The target is the PABC domain of the cytoplasmic and nuclear polyadenylate-binding protein from Neosartorya fischeri. Its binding site is mostly helical, mixing hydrophobic and charged side chains, and the binder is an antibody Fv.

Target sequence: TGGLTAQTLNAVPPPQQKQMLGEALYPKIQAQQPELAGKITGMLLEMDNTELLGLLEDEEALRAKVDEALSVYDEYMK

Starting antibody: VH: QVQLVQSGAEVKKPGASVKVSCKAFGYTFTIYFLHWVRQAPGQGLEWVGWIPPDDDKTNYAQKFQGRVTMTRDTSISTAYMELSRLRSDDTAVYYCARIALLKRHYDIWGQGTMVTVSS VL: DIQMTQSPSSVSASVGDRVTIACRASESRRKTLNWYQQRPGKAPQLLIYAASRLQSGVPSRFSGSGSGTDFTLTINSLQPEDFATYYCQQFYSGRATFGGGTKLEIK

Computed backbone of the complex, before any changes:
Amino acid sequence: TGGLTAQTLNAVPPPQQKQMLGEALYPKIQAQQPELAGKITGMLLEMDNTELLGLLEDEEALRAKVDEALSVYDEYMK
Amino acid sequence: QVQLVQSGAEVKKPGASVKVSCKAFGYTFTIYFLHWVRQAPGQGLEWVGWIPPDDDKTNYAQKFQGRVTMTRDTSISTAYMELSRLRSDDTAVYYCARIALLKRHYDIWGQGTMVTVSS
Amino acid sequence: DIQMTQSPSSVSASVGDRVTIACRASESRRKTLNWYQQRPGKAPQLLIYAASRLQSGVPSRFSGSGSGTDFTLTINSLQPEDFATYYCQQFYSGRATFGGGTKLEIK
């Protein structure tokens, strides 16, 4: 998780929690999707924080969720 | 705490321009699309366009092409909509709204900015 | 290219009544229809998304249903704060399309 845990996250107010999760997710998402990393990060932040913490620990699950978000994005932009 | 705060009401003459601002609080500005939606007095909601969070590839409704420009200043978390060559039928409340793109809906709306165009 | 038709355009009802508002889309898009409430002088607020999912903080007397092209918003046991205008909405090719609105007035 790169040091981000439920304990670390709960030490800050809720709006800051999303910002912290975004910052942790962004480089991992960028590695998979360089051109759309910002957009995909924003989409994933819609999920519950507990689920997002799980994605930070599971690269395969994150890859699958990024693929899902890309599919939604492509359909939205169609 | 998450909110969009828009600039104050404007009164303009036909032919002028107006620039409405929309300042974001409580979220990472650079990762969310913003849309602009307007509402003429007593009328329904009409989509104006959107600006991406991280580039300038804007998308505008056809009726506003050539008259609207959407920009942003990420250093102050603020989006702008400028409408030129104003006409009386541009009189409306202009809203900015954040899209929840994965869920496909607007989750945060600004309070609206009344723009009145009269001679 | 989506056309959104709402009916009725207005409805008069009393506190405690059940009200149903209809929205017809010209094209089917996987239950992606949203409902917004707009109180006088206020910005719209999300009530229902994905046709039937209640947004956090929205009272359970609101419900949405429908699929394909025909959708409804139902308000059970109207409260004074529910007298507002209601809009359905979908996205098509990144563009938002709104229904014409239904004004719910006190009888």
């Amino acid at each position: 998780t790169g040091g981000l845990t439920a304990q670390t996250l709960n030490a800050v107010p809720p709006p800051q929690q999303k910002q912290m999760l975004g910052e942790a997710l962004y480089p991992k998402i960028q590695a998979q999707q360089p051109e759309l990393a910002g957009k995909i990060t924003g989409m994933l932040l819609e999920m519950d924080n507990t689920e997002l913490l799980g994605l930070l620990e599971d690269e395969e699950a994150l890859r699958a969720k990024v693929d899902e978000a890309l599919s939604v994005y492509d359909e939205y932009m169609k | 705490q998450v909110q969009l705060v828009q600039s104050g009401a404007e009164v303009k003459k036909p032919g002028a321009s107006v620039k409405v601002s929309c300042k974001a609080f409580g979220y990472t500005f650079t990762i969310y699309f913003l849309h602009w939606v307007r509402q003429a007095p007593g009328q329904g909601l009409e989509w104006v366009g959107w600006i991406p969070p991280d580039d300038d590839k804007t998308n505008y409704a056809q009726k506003f092409q050539g008259r609207v420009t959407m920009t942003r200043d990420t250093s102050i978390s603020t989006a702008y909509m400028e409408l030129s060559r104003l006409r009386s039928d541009d009189t409306a409340v202009y809203y900015c709204a954040r899209i929840a793109l994965l869920k496909r809906h607007y989750d945060i709306w600004g309070q609206g900015t009344m723009v009145t165009v009269s001679s | 290219d989506i056309q959104m038709t709402q009916s009725p355009s207005s409805v008069s009802a009393s506190v405690g009544d059940r009200v149903t508002i209809a929205c017809r889309a010209s094209e089917s898009r996987r239950k992606t229809l949203n409902w917004y409430q707009q109180r006088p002088g206020k910005a719209p607020q999300l009530l229902i998304y994905a046709a039937s999912r209640l947004q956090s903080g929205v009272p359970s007397r609101f419900s949405g249903s429908g699929s394909g092209t025909d959708f409804t918003l139902t308000i059970n046991s109207l409260q004074p704060e529910d007298f507002a205008t209601y809009y359905c909405q979908q996205f098509y090719s990144g563009r938002a399309t709104f229904g014409g609105g239904t004004k719910l007035e006190i009888k």

Antibody residues are tagged HC (heavy chain) or LC (light chain) and numbered sequentially along each chain; untagged residues belong to the target. At the start, the heavy chain loops cover the stretch from G38 to E46, and both chains meet the target's end, V72 to K78.

Structures and outcomes here are all computed, not measured. Each mutant is built on and compared with the current lead, initially the starting antibody, and its swaps carry forward only if it takes over.

## HC F33I + LC R30G + LC F91L

This triple swap leaves predicted binding about the same. HC residue 33 moves from K39 and Y73 to Y76 and M77, LC G30 gives up a salt bridge to E75, and LC L91 still touches Y76. The changes may be minor or may cancel out.

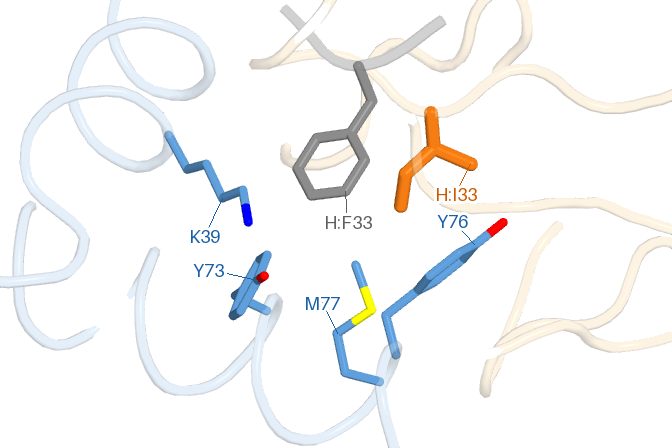
HC F33I, with the old side chain in gray, the new in orange, and target residues K39, Y73, Y76 and M77 in blue. Here and below, any dashes link polar atoms that lie close in one sampled model; the text follows the consensus of the predictions, so the two can differ.

## HC I99L

HC I99L is predicted to bind more tightly and becomes the current lead. Both side chains rest against Y76 from CDR-H3, but leucine branches farther from the backbone. That may let the loops settle differently: HC I31 now reaches L45, HC Y32 meets E46, and HC L102 touches M47.

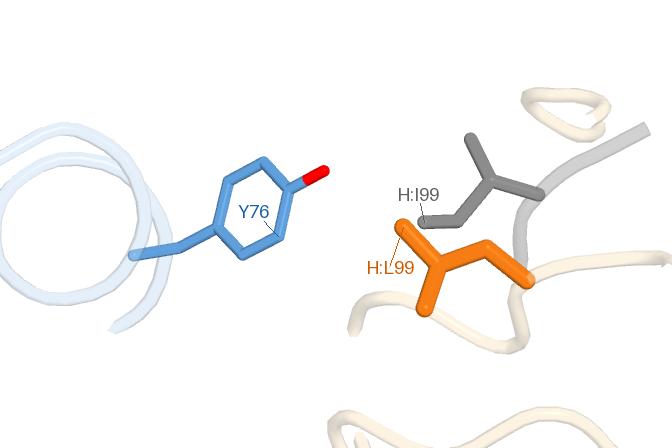
HC I99L beside Y76.

## LC G94W

With LC G94W, the antibody is predicted to bind more weakly. The glycine's backbone hydrogen bonds with Y76 give way to tryptophan packing against V72, E75 and Y76, while LC F91 loses Y76. The large, rigid ring probably crowds this part of CDR-L3.

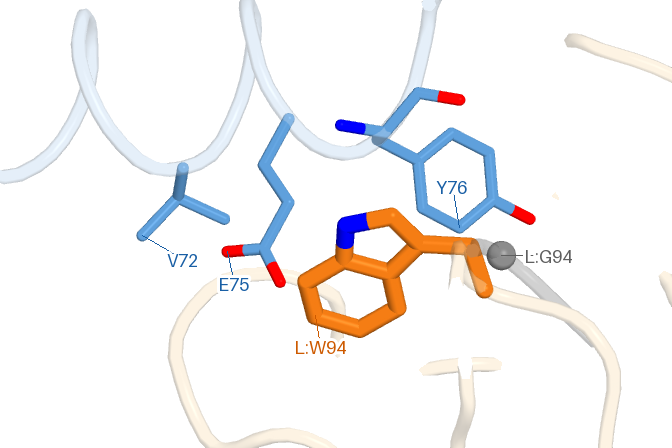
LC G94W near V72, E75 and Y76, with the old binder overlaid on the new pose.

## HC H35V

Predicted binding holds steady with HC H35V. Valine cannot make the histidine's hydrogen bond to Y76 and finds no lasting contact of its own. That bond looks dispensable, although new packing by HC F33 and HC W50 may compensate.

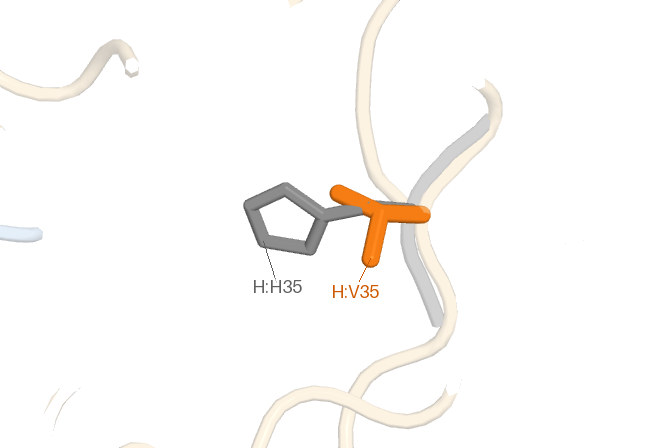
HC H35V, with the old binder overlaid on the new pose.

## HC Y32R + HC L101F + LC S93M

Together, these swaps are predicted to bind worse. HC R32 adds a salt bridge to E46, HC F101 spreads onto V72 and Y73, and LC M93 trades a hydrogen bond to the K78 backbone for packing. The added contacts do not explain the decline, and no single swap can be blamed.

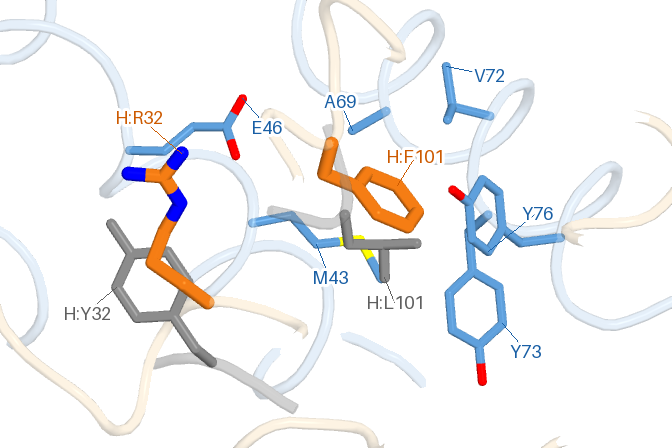
HC L101F and HC Y32R among M43, E46, V72, Y73 and Y76.

## HC L102K

The HC L102K mutant is predicted to bind far more tightly and takes over as the current lead. This CDR-H3 residue keeps its backbone hydrogen bond to E46, while its packing shifts from M47 and A69 to M43 and E46. No salt bridge appears, so lysine's flexible, unbranched chain may matter more than its charge.

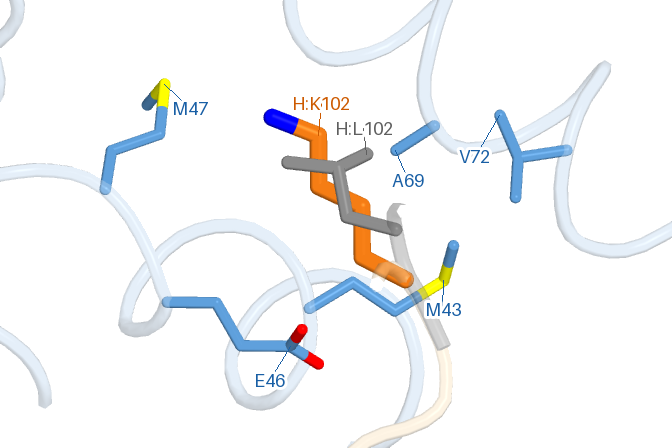
HC L102K with M43, E46, M47 and A69.

## HC D54Y

HC D54Y is predicted to bind far worse. The aspartate in CDR-H2 forms a salt bridge with K39, whereas tyrosine lies against Y26, G38, T41 and L45, and HC I31 loses G38 and T41. The ring apparently costs a valuable charge pair and displaces a neighbor too.

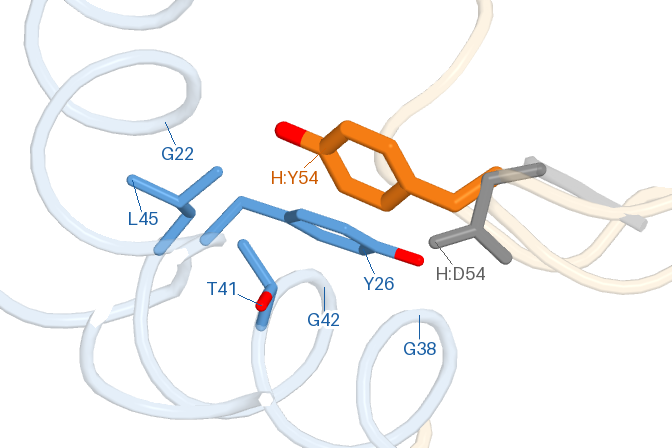
HC D54Y near Y26, G38, T41 and L45, with the old binder overlaid on the new pose.

## HC T28L

Carrying HC T28L, the antibody is predicted to bind much more weakly. Threonine only grazes Q19, while leucine presses against Q19, G22 and E23. Across the interface, HC R104 loses its hydrogen bond to the V72 backbone and HC F33 leaves M77, suggesting that bulk at this polar edge disturbs the fit elsewhere.

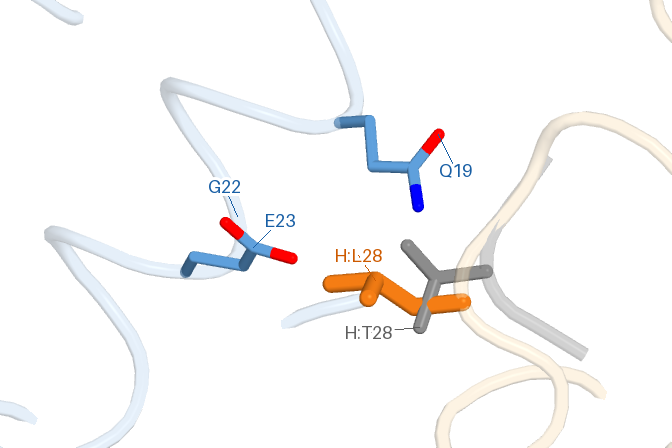
HC T28L beside Q19, G22 and E23.

## HC T28Y

HC T28Y is also predicted to bind far more weakly. Tyrosine reaches E23, and the same HC R104 hydrogen bond and HC F33 contact disappear. An aliphatic and an aromatic replacement fare alike, which points to size as the problem.

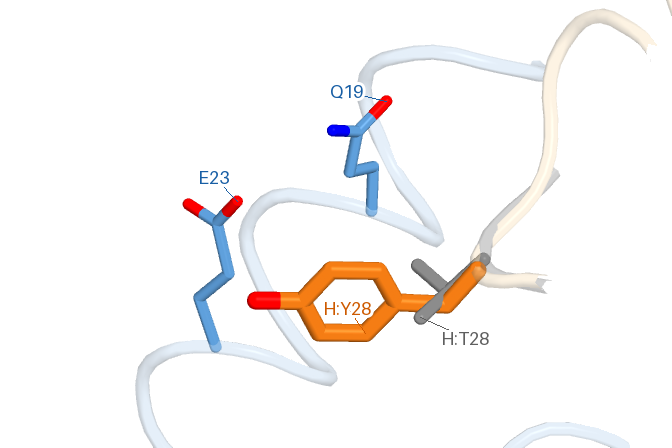
HC T28Y beside Q19 and E23.

## HC I31W + LC S93R + LC G94A

This combination is predicted to bind slightly better and becomes the current lead. HC W31 keeps G38 and T41, leaves G42, and extends over G22, E23, Y26 and L45. LC R93 leans on K78 instead of hydrogen bonding to its backbone. LC A94 retains the backbone-to-backbone bond with Y76 and adds packing against Y76 and M77. The small gain cannot be assigned to one swap.

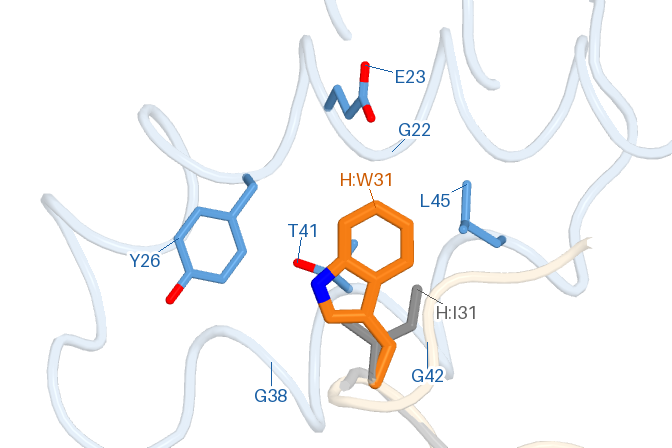
HC I31W with G22, E23, Y26, G38, T41 and L45.

## HC K102M

HC K102M makes no real difference to predicted binding. Methionine preserves the contacts with M43 and E46, including the backbone hydrogen bond, and adds E68, A69 and V72. A neutral chain matching lysine supports the idea that shape counts here more than charge.

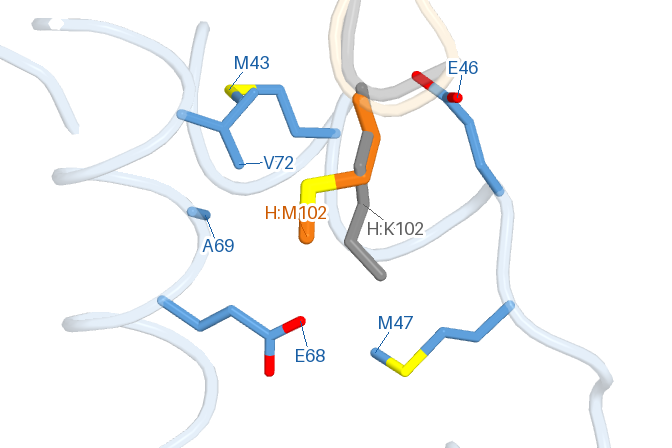
HC K102M among M43, E46, E68, A69 and V72.

## HC W50N + LC R30S + LC A94I

The mutant with these swaps is predicted to bind about as well as the current lead. HC N50 loses M77 and only brushes Y76, LC S30 drops the E75 salt bridge, and LC I94 keeps alanine's contacts. Neither lost interaction seems essential, though the effects could offset one another.

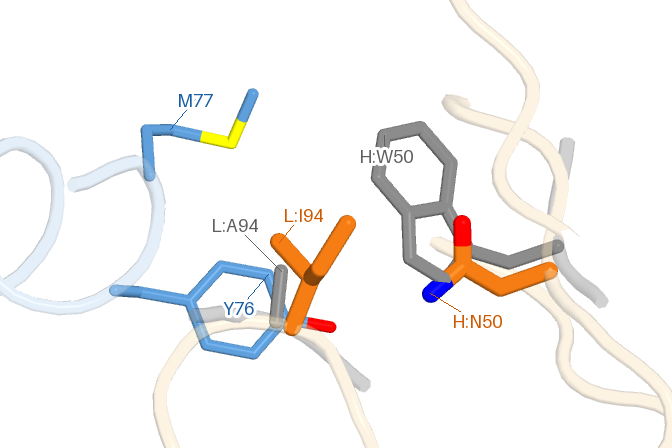
LC A94I and HC W50N near Y76 and M77.

## LC R93S

Reverting with LC R93S leaves predicted binding essentially unchanged. Serine recovers its hydrogen bond to the K78 backbone in place of arginine's packing. Either way of meeting the target's last residue seems to serve.

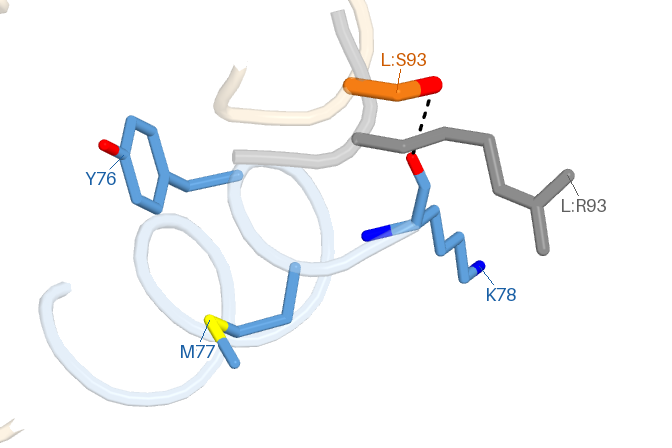
LC R93S with Y76, M77 and K78.

## HC Y27H

HC Y27H is predicted to bind much like the current lead. Tyrosine only skims Q19, and histidine makes no persistent contact, so there is probably little to lose here.

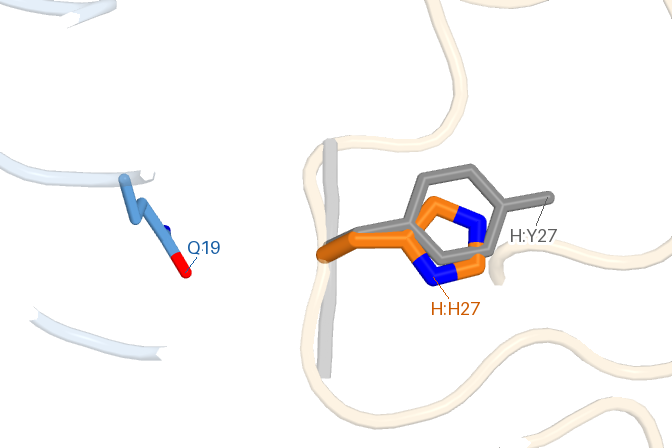
HC Y27H near Q19.

## HC W31N

With HC W31N, predicted binding stays level. Asparagine gives up much of the ring's broad footprint, but hydrogen bonds to the G38 backbone and sits against T41 and G42. A compact polar residue apparently suffices.

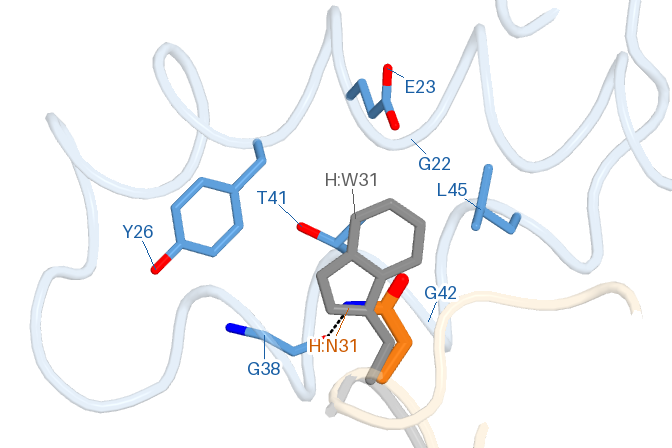
HC W31N with Y26, G38, T41, G42 and L45.

## LC A94M

LC A94M has little effect on predicted binding. Methionine still touches Y76 and M77 but loses the backbone hydrogen bond with Y76. This suggests that tryptophan's earlier penalty owes more to rigid bulk than to the missing bond.

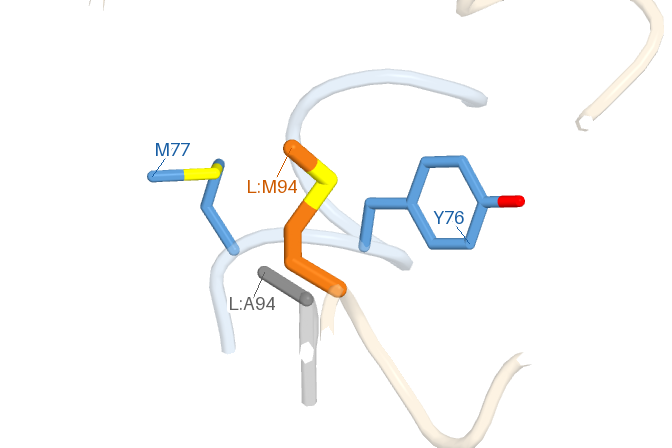
LC A94M beside Y76 and M77.

## HC A100H

The HC A100H mutant is predicted to bind about equally well. Histidine rests against E46, which alanine hardly reaches. Meanwhile HC K102 loses its packing with E46 and HC L101 leaves Y73, so contact may simply be redistributed.

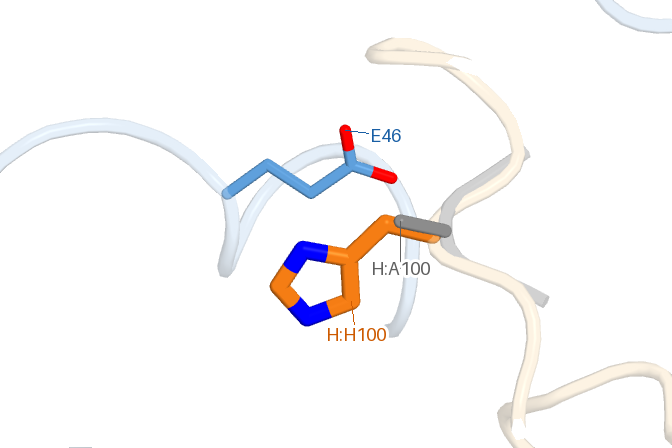
HC A100H beside E46.

## HC W31I

Restoring isoleucine through HC W31I leaves predicted binding about where it is. The footprint shrinks back to G38, T41 and G42, so tryptophan's wider reach seems to add little by itself.

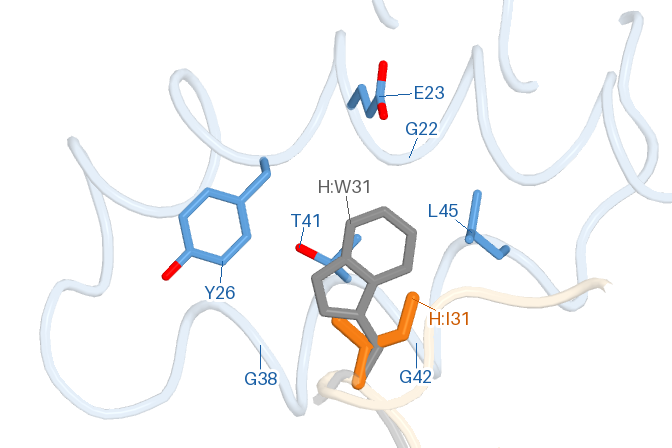
HC W31I with G22, E23, Y26, G38, T41 and G42.

## What this target wants

The best design overall carries HC I31W + HC I99L + HC L102K + LC S93R + LC G94A and is predicted to bind far more tightly than the start, with a confidently modelled interface.

Final antibody: VH: QVQLVQSGAEVKKPGASVKVSCKAFGYTFTWYFLHWVRQAPGQGLEWVGWIPPDDDKTNYAQKFQGRVTMTRDTSISTAYMELSRLRSDDTAVYYCARLALKKRHYDIWGQGTMVTVSS VL: DIQMTQSPSSVSASVGDRVTIACRASESRRKTLNWYQQRPGKAPQLLIYAASRLQSGVPSRFSGSGSGTDFTLTINSLQPEDFATYYCQQFYRARATFGGGTKLEIK

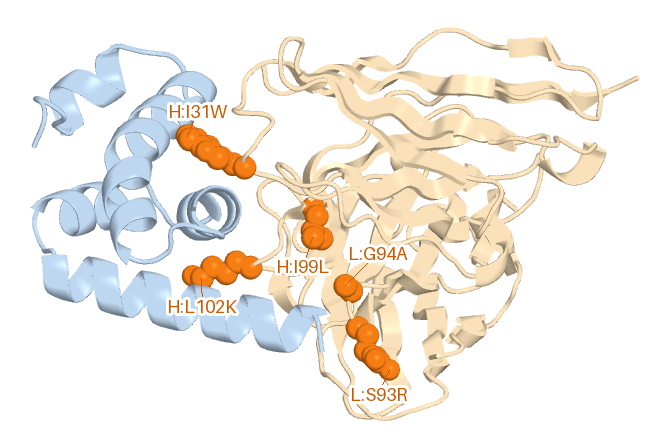
The final complex, with the target in pale blue, the binder in pale orange, and side chains that differ from the start as orange spheres.

The predictions favor an interface centered on CDR-H3, with HC L99 against Y76, HC L101 against M43, Y73 and Y76, and the loop's backbone hydrogen bonding to E46. At HC 102 they favor a long, unbranched side chain, either lysine or methionine. Around this core, they favor aspartate at HC 54 to pair with K39, and the small threonine at HC 28.

There is more freedom at HC 31, which accepts tryptophan, isoleucine or asparagine, and at LC 93, which accepts serine or arginine. LC 94 can meet Y76 and M77 with alanine, isoleucine or methionine.

The predictions argue against bulk at HC 28, tyrosine at HC 54, tryptophan at LC 94, and the combination HC Y32R + HC L101F + LC S93M. Each makes new local contacts yet is predicted to bind worse, so judge a larger side chain by what it displaces as well as by what it touches.